# Reading a Nanobody Interface with Ribonuclease P Protein

The target is the ribonuclease P protein component from a Peptococcaceae bacterium.

Target sequence: MGCFNILKKRRDFRKTYAGGKVVADGHLVIYYKANNLGISRFGFSVSKKVGCAVKRNKVRRILKEICRKNQEKFLNGRDYVIVSRPGIVGKSYQKVSEILLSNLRRLG

Starting nanobody, numbered sequentially along its chain: QVQLVESGGGLVQAEGSLRLSCLVSGDDVDIDLMGWYRQAPGKQREFVARIIIDDITAYADSVRGRFTISKDNSKKTLYLQMGSLQPEDTAVYYCRLLAFRGYWGQGTQVTVSS

The two are predicted to dock like this:
């Protein structure tokens, strides 16, 4: 398991949103864009419609852990921003993992 | 079937304004994932503006501060308010639904004369 790199800067989120590719369903949106770093970085955004800060932080932690454990299933050399939609609320870790990983099959 | 129809283009003088509209039709359309792109003659299609989520928006650097993206969910319409237009903004403008395979409109011409 290699290093798990977090996308932190607002500028990098904006670049990924602006010029990146997207895969989406009713629960998640995955924005991704090639970088020149030789590594992938992961950012997380949770809709305020998900709920209070505690609920949003729980969703964020779940998504982060899924990505960390499944880094090999992502395209290498990409910045990713995983955006949660309200439909994710109340789903178990296993269900969220299933949803996220099924979307990875559509990355190009 | 999903259809995207752009309108509101035309000829305008520099420093002028235009408002583009994109009407979305079709069953089960989620307009939360929409954006505007443009293609100038001889150039590749480029990103202009996008709605991300909860009305969080993103803009190309060349239009930031001059263009505003918005939507009306009840009318299933995406908008682009374009201000302080310059000849370099001349292009065919396309709306795009950022779904699994992506859908494009047929485009509307914007021409900015000096």
């Amino acid at each position: 398991m290699g290093c798990f790199n977090i996308l932190k800067k607002r500028r990098d989120f904006r670049k990924t949103y602006a010029g990146g590719k997207v895969v989406a369903d009713g629960h998640l949106v995955i924005y991704y864009k090639a970088n020149n770093l030789g590594i992938s970085r992961f950012g997380f955004s949770v809709s305020k419609k998900v709920g209070c800060a505690v609920k949003r932080n729980k969703v964020r932690r779940i998504l982060k852990e899924i990505c960390r454990k499944n880094q090999e299933k992502f395209l290498n050399g990409r910045d990713y921003v995983i955006v949660s939609r309200p439909g994710i609320v109340g789903k178990s870790y296993q269900k969220v993992s299933e949803i996220l990983l099924s979307n990875l099959r559509r990355l190009g | 079937q999903v259809q995207l129809v752009e309108s509101g283009g035309g000829l305008v003088q520099a420093e002028g304004s235009l408002r583009l509209s994109c009407l979305v039709s079709g069953d089960d359309v989620d307009i939360d994932l929409m954006g505007w792109y443009r293609q100038a003659p001889g150039k590749q299609r480029e990103f202009v503006a996008r709605i991300i989520i909860d009305d969080i928006t993103a803009y190309a650097d060349s239009v930031r501060g001059r263009f505003t993206i918005s939507k009306d969910n009840s009318k299933k319409t995406l908008y682009l308010q374009m201000g302080s237009l310059q000849p370099e903004d001349t292009a065919v403008y396309y709306c795009r639904l950022l779904a699994f395979r992506g859908y494009w409109g047929q485009g509307t011409q914007v021409t900015v004369s000096s």

All structures and outcomes here come from computational prediction, and none has been measured.

## CDR2 and CDR3

What does D54S do in the nanobody's CDR2?

Prediction: Binding is expected to be much weaker than in the starting design, which remains the baseline. Binder D54 lies against target S47 and hydrogen-bonds to it and to the backbone of K48. Serine is shorter and uncharged, so it may be unable to keep those bonds, although the mutant yields no reliable pose to inspect.

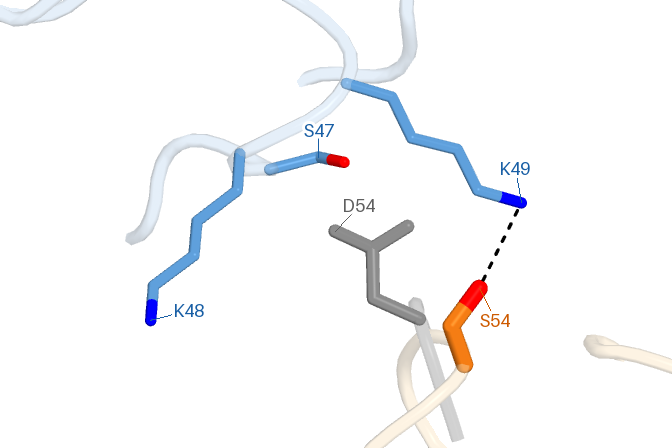
D54S beside target S47, K48 and K49, with the old side chain gray, the new one orange and target residues blue. Only one of the repeated predictions is pictured each time, with dashes for its possible hydrogen bonds; a bond that most other predictions lack is treated as absent in the text.

What happens when A99G removes a methyl group from CDR3?

Prediction: The substitution is expected to enhance affinity and enters the baseline. Alanine has no lasting contact with the target, while glycine brushes target A24 and R106. Elsewhere, binder L33 settles against target R85 and binder D54 against K48, while binder D32 and I53 lose their interactions with R85. Glycine may let the loop seat differently.

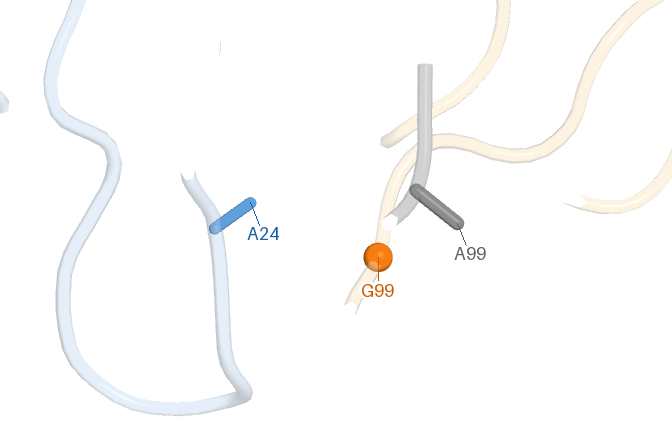
A99G with target A24.

How does Y59S/L98I, spanning CDR2 and CDR3, compare?

Prediction: Modelled binding is stronger, and both substitutions are carried forward. Binder position 59 still only grazes target A18, and isoleucine keeps leucine's hydrophobic contact with target V22. Binder F100 loosens from target R106. These contacts do not explain the gain, and neither substitution can be credited alone.

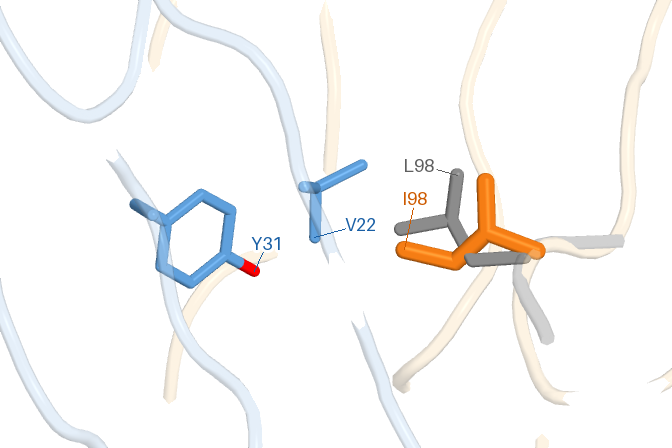
L98I beside target V22 and Y31.

## Around target Y17 and A18

What follows from trimming side chains in CDR2 and CDR3 with A58G/F100L?

Prediction: The pair is expected to reduce affinity sharply. Binder A58 rests its methyl group on target Y17 and A18, a contact glycine cannot keep. Leucine also gives up the faint touch of F100 on target R106. The missing methyl is a plausible cause, though it is not isolated here.

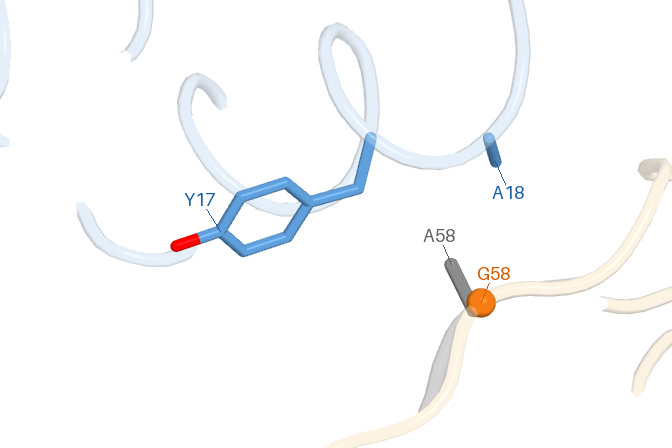
A58G next to target Y17 and A18.

Suppose we keep the chemistry but alter the shapes, with D30E/I52L?

Prediction: Computed binding is far weaker. In CDR1, D30 forms a salt bridge with target R85, whereas the longer glutamate finds no stable partner. In CDR2, leucine still lies against target Y17 and Y31. Binder D32 loses its baseline salt bridge to target K49, and binder I53 trades target S45 and V46 for R85. Keeping a charge does not guarantee keeping its salt bridge.

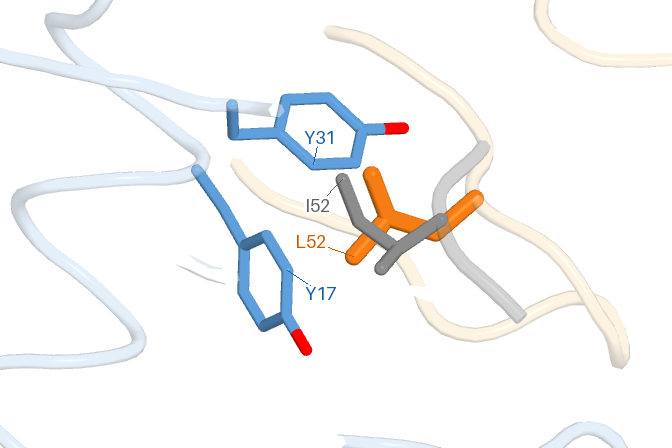
I52L with target Y17 and Y31.

What about D30N/A58G?

Prediction: This mutant is predicted to be very damaging. Neutral asparagine keeps only a light touch on target R85 in place of the salt bridge, and glycine again leaves target Y17 and A18. Both mutants containing G58 fare badly, but each carries another substitution that could contribute.

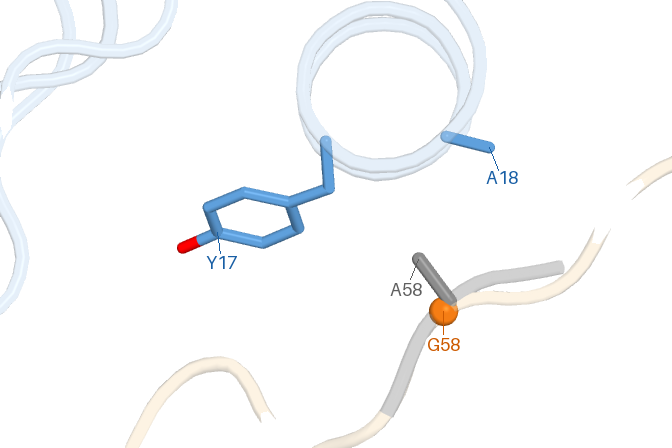
A58G, from D30N/A58G, beside target Y17 and A18.

How does the interface respond to the aromatic rings of I52F/S59Y/G99Y?

Prediction: Expected affinity falls steeply, and no dependable pose emerges. In the baseline, binder I52 fits against target Y17 and Y31, while S59 and G99 make only glancing contacts. Y59 merely restores the starting residue, so crowding at 52 or lost flexibility at 99 seems the likelier explanation.

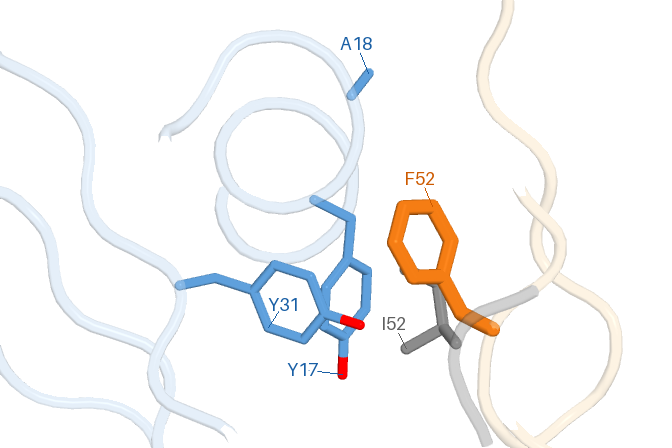
I52F near target Y17, A18 and Y31.

## Along target S45 to K49

What do we get from I53W/D54Q/F100W in CDR2 and CDR3?

Prediction: Modelled binding is much weaker, and the nanobody cannot be placed with confidence. Baseline I53 nestles against target S45, V46, S47 and V83, right beside the hydrogen bonds of D54, while F100 only skims target R106. Tryptophan at 53 may overfill this patch, and glutamine alters both reach and charge at 54.

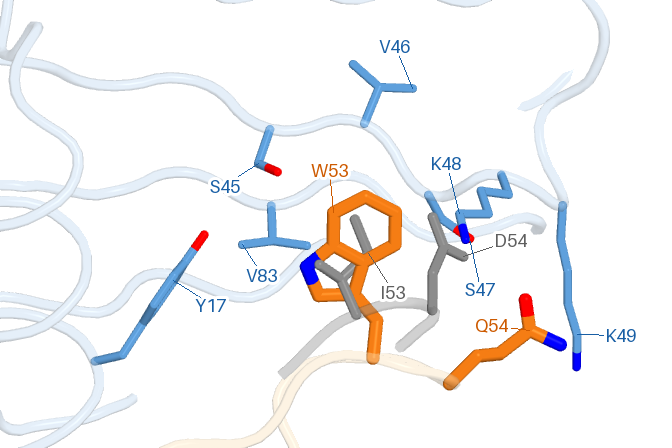
I53W/D54Q with target Y17, S45 to K49, and V83.

What does I53F do by itself?

Prediction: It is expected to reduce affinity greatly. The ring keeps contact with target S47 and V83 but not S45 or V46, and neighbouring D54 loses its hydrogen bonds to S47 and the K48 backbone. New contacts from binder I56 to target Y17 and binder T57 to target R14 do not compensate. In this sequence context, the ring appears to displace the loop.

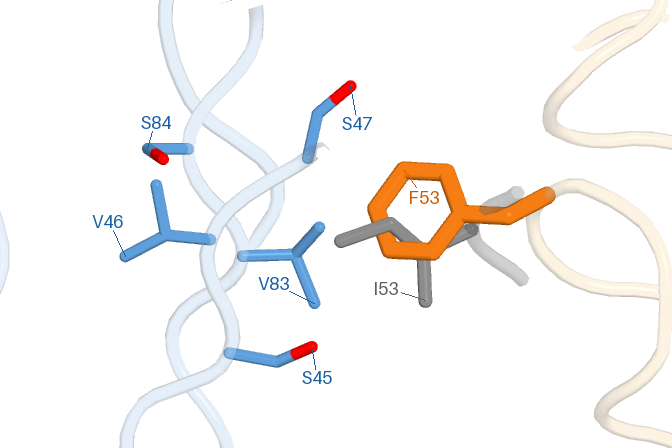
I53F among target S45, V46, S47, V83 and S84.

## From target Y17 and Y31 across to R85

What happens when R50N shortens a CDR2 side chain?

Prediction: Computed binding is weaker. Binder R50 lies along target Y31 and hydrogen-bonds to the backbone of Y17, whereas asparagine hardly reaches either. Binder I53 also slips off target S45 and V46. Arginine's combination of length and hydrogen-bond donors seems to suit this site.

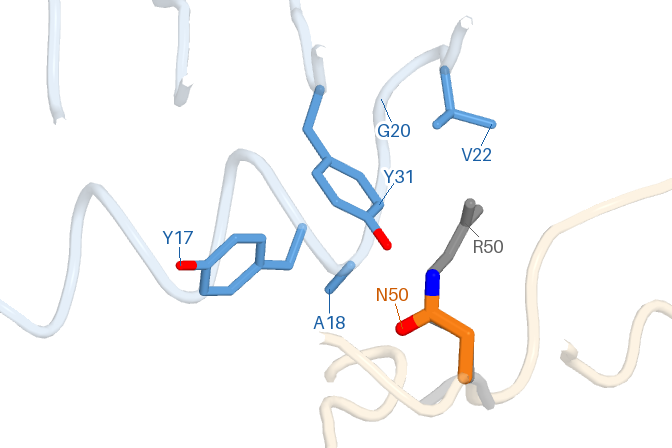
R50N with target Y17, A18, G20, V22 and Y31.

In CDR1, how does L33Y fare?

Prediction: It is predicted to be damaging. Binder L33 leans on target R85, and tyrosine keeps that contact while adding target V29. The contacts alone do not account for the loss, a reminder that touching more of the target need not improve a design.

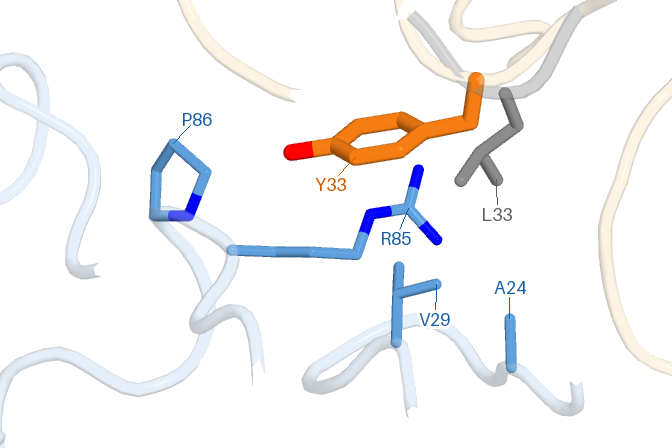
L33Y beside target A24, V29, R85 and P86.

What if A58F puts a ring where CDR2 has a methyl?

Prediction: Expected affinity drops a long way. Phenylalanine retains target Y17 and A18 and reaches R14, but binder D32 loses its salt bridge to K49, and binder I53 and D54 lose packing against S45 and K48, respectively. The extra bulk may lever other parts of the interface out of place.

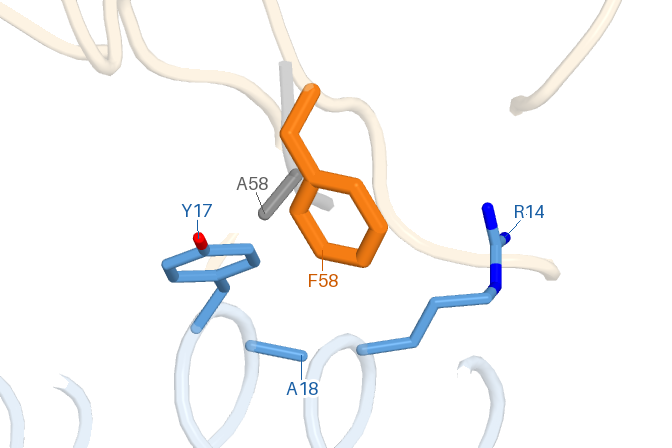
A58F with target R14, Y17 and A18.

What comes of the more hydrophobic set D30Y/R50M/S59I?

Prediction: The set is predicted to be highly damaging. Tyrosine rests on target R85 without a salt bridge, and methionine touches target Y17 and Y31 without arginine's hydrogen bond. Position 59 shifts its faint contact from target A18 to R14. Binder Y37 gains a hydrogen bond to the A18 backbone, but D32 parts from target K49. Packing seems a poor replacement for the lost polar interactions.

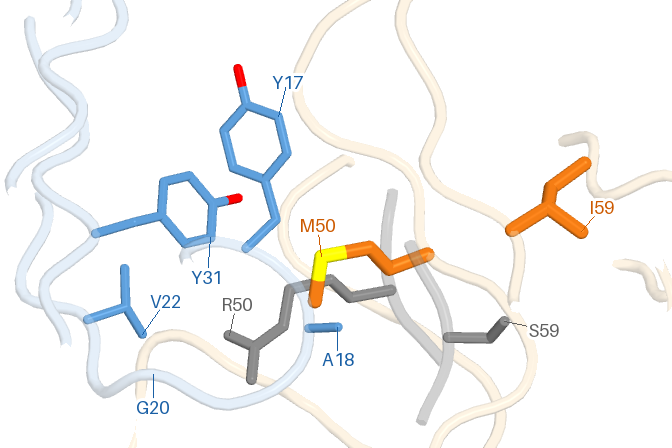
R50M/S59I near target Y17, A18, G20, V22 and Y31.

Where does L33I/R50P take the design?

Prediction: Modelled binding is far weaker, and the nanobody moves on the target. Position 33 exchanges target R85 for V29, and proline keeps none of arginine's contacts. Binder I52 also comes away from target Y17. Proline restricts the backbone as well as removing hydrogen-bond donors, which may contribute to the shift.

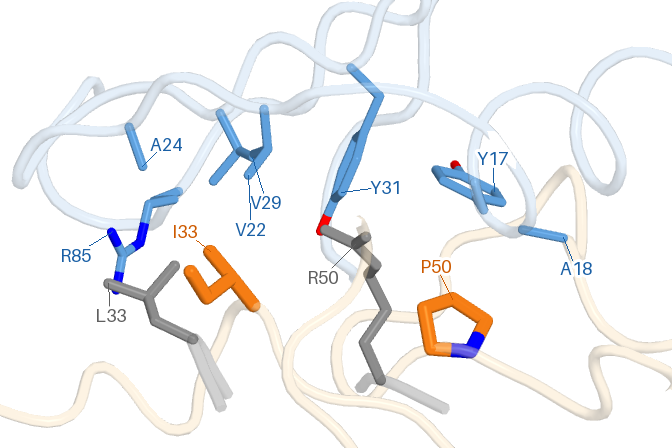
L33I/R50P with target residues including Y17, V29, Y31 and R85.

And D30L/L33V/R50K?

Prediction: A large loss of affinity is expected, with no trustworthy pose. Leucine cannot form the salt bridge of D30 with target R85, and valine has less reach than L33. Lysine preserves the charge at 50 but lacks arginine's flat guanidinium group, which may matter beside target Y17 and Y31. These effects cannot be separated.

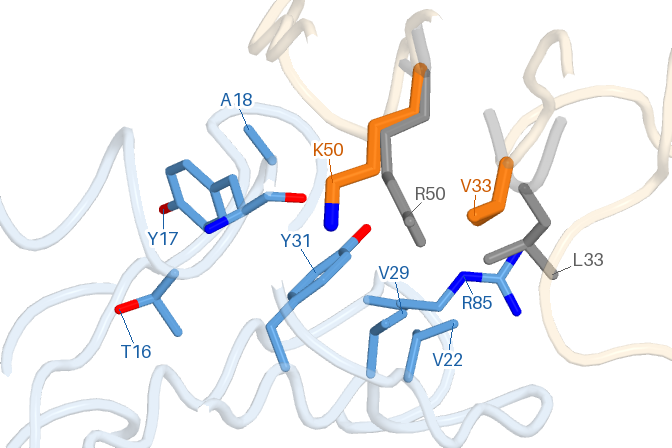
R50K/L33V overlaid on the baseline pose, with target residues including Y17, V29, Y31 and R85.

What does a small polar residue do in CDR1, as in L33S?

Prediction: Computed affinity is reduced. Serine hydrogen-bonds to target R85, replacing leucine's packing. A surface hydrogen bond must compete with water and may be worth less than that nonpolar fit. Since tyrosine also fares worse, leucine's particular size and shape seem to matter.

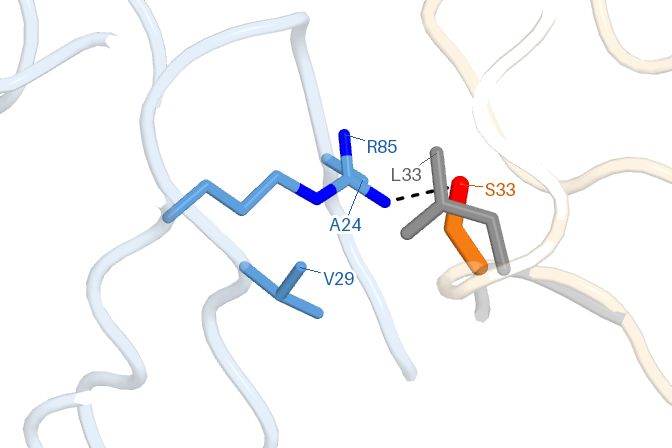
L33S beside target A24, V29 and R85.

## Across the CDR loops

How does L33F/I51V/F100P, with a substitution in each CDR, compare?

Prediction: Binding is expected to weaken. Like tyrosine, phenylalanine at 33 contacts target V29 and R85. Position 51 still just skims target Y31, and P100 brushes A24 as well as R106. Binder I53 loses target V46. The result echoes L33Y, though the other substitutions may share responsibility.

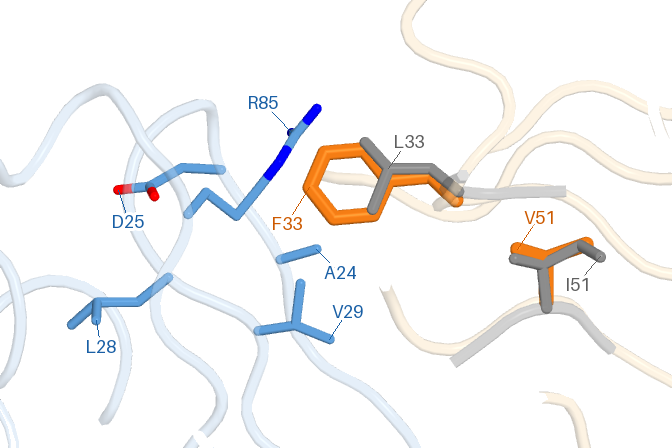
L33F/I51V with target A24, D25, L28, V29 and R85.

What happens with I53F/I56M/G102S in CDR2 and CDR3?

Prediction: The combination is predicted to be advantageous and becomes the baseline. F53 lacks isoleucine's contact with target V46 but lies against S45, S47 and V83, and this time D54 keeps its hydrogen bonds. Binder R50 gains a hydrogen bond to the target G20 backbone, F100 gains a backbone hydrogen bond to target R106, and L33 reaches target V29. Binder K71 no longer sits close to the like charge of target K49.

Neither M56 nor S102 holds a steady contact, where I56 only grazed target Y17 and G102 had none. Because I53F alone fares so poorly, one or both probably help indirectly, perhaps by letting the loops accommodate the ring.

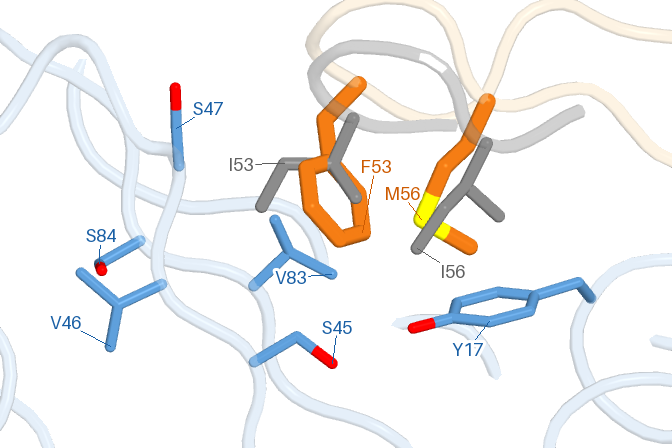
I53F/I56M with target Y17, S45, V46, S47, V83 and S84.

## What the target wants from a binder

The best design overall carries I53F/I56M/Y59S/L98I/A99G/G102S. Its predicted binding is much stronger than that of the starting nanobody, and its interface is modelled with confidence.

Final sequence: QVQLVESGGGLVQAEGSLRLSCLVSGDDVDIDLMGWYRQAPGKQREFVARIIFDDMTASADSVRGRFTISKDNSKKTLYLQMGSLQPEDTAVYYCRLIGFRSYWGQGTQVTVSS

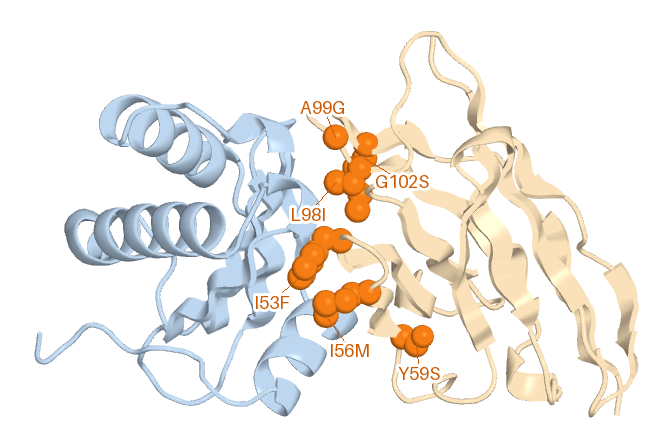
The whole final complex, with the target pale blue, the binder pale orange and side chains that differ from the start as orange spheres.

The predictions favor an interface carried largely by the binder's CDR2. They favor arginine at 50 to reach the target backbone at Y17 and G20, isoleucine at 52 against Y17 and Y31, aspartate at 54 for S47 and the K48 backbone, and a small alanine at 58 against Y17 and A18. Position 53 suits a hydrophobic residue near target V83, with phenylalanine favored only in the company of I56M/G102S.

Around this core, they favor leucine at 33 and an acidic CDR1 partner for target R85, supplied by D30 in the earlier baselines and D32 in the final design. In CDR3, they favor an aliphatic residue at 98 against target V22 and glycine at 99, with the backbone of 99 and 100 bonding to target R106.

The predictions argue against rings at 33 or 58, serine at 33, and mutants that give up the polar interactions of D30, R50 or D54. An added contact is best judged by what it disturbs elsewhere, and a substitution by the sequence around it.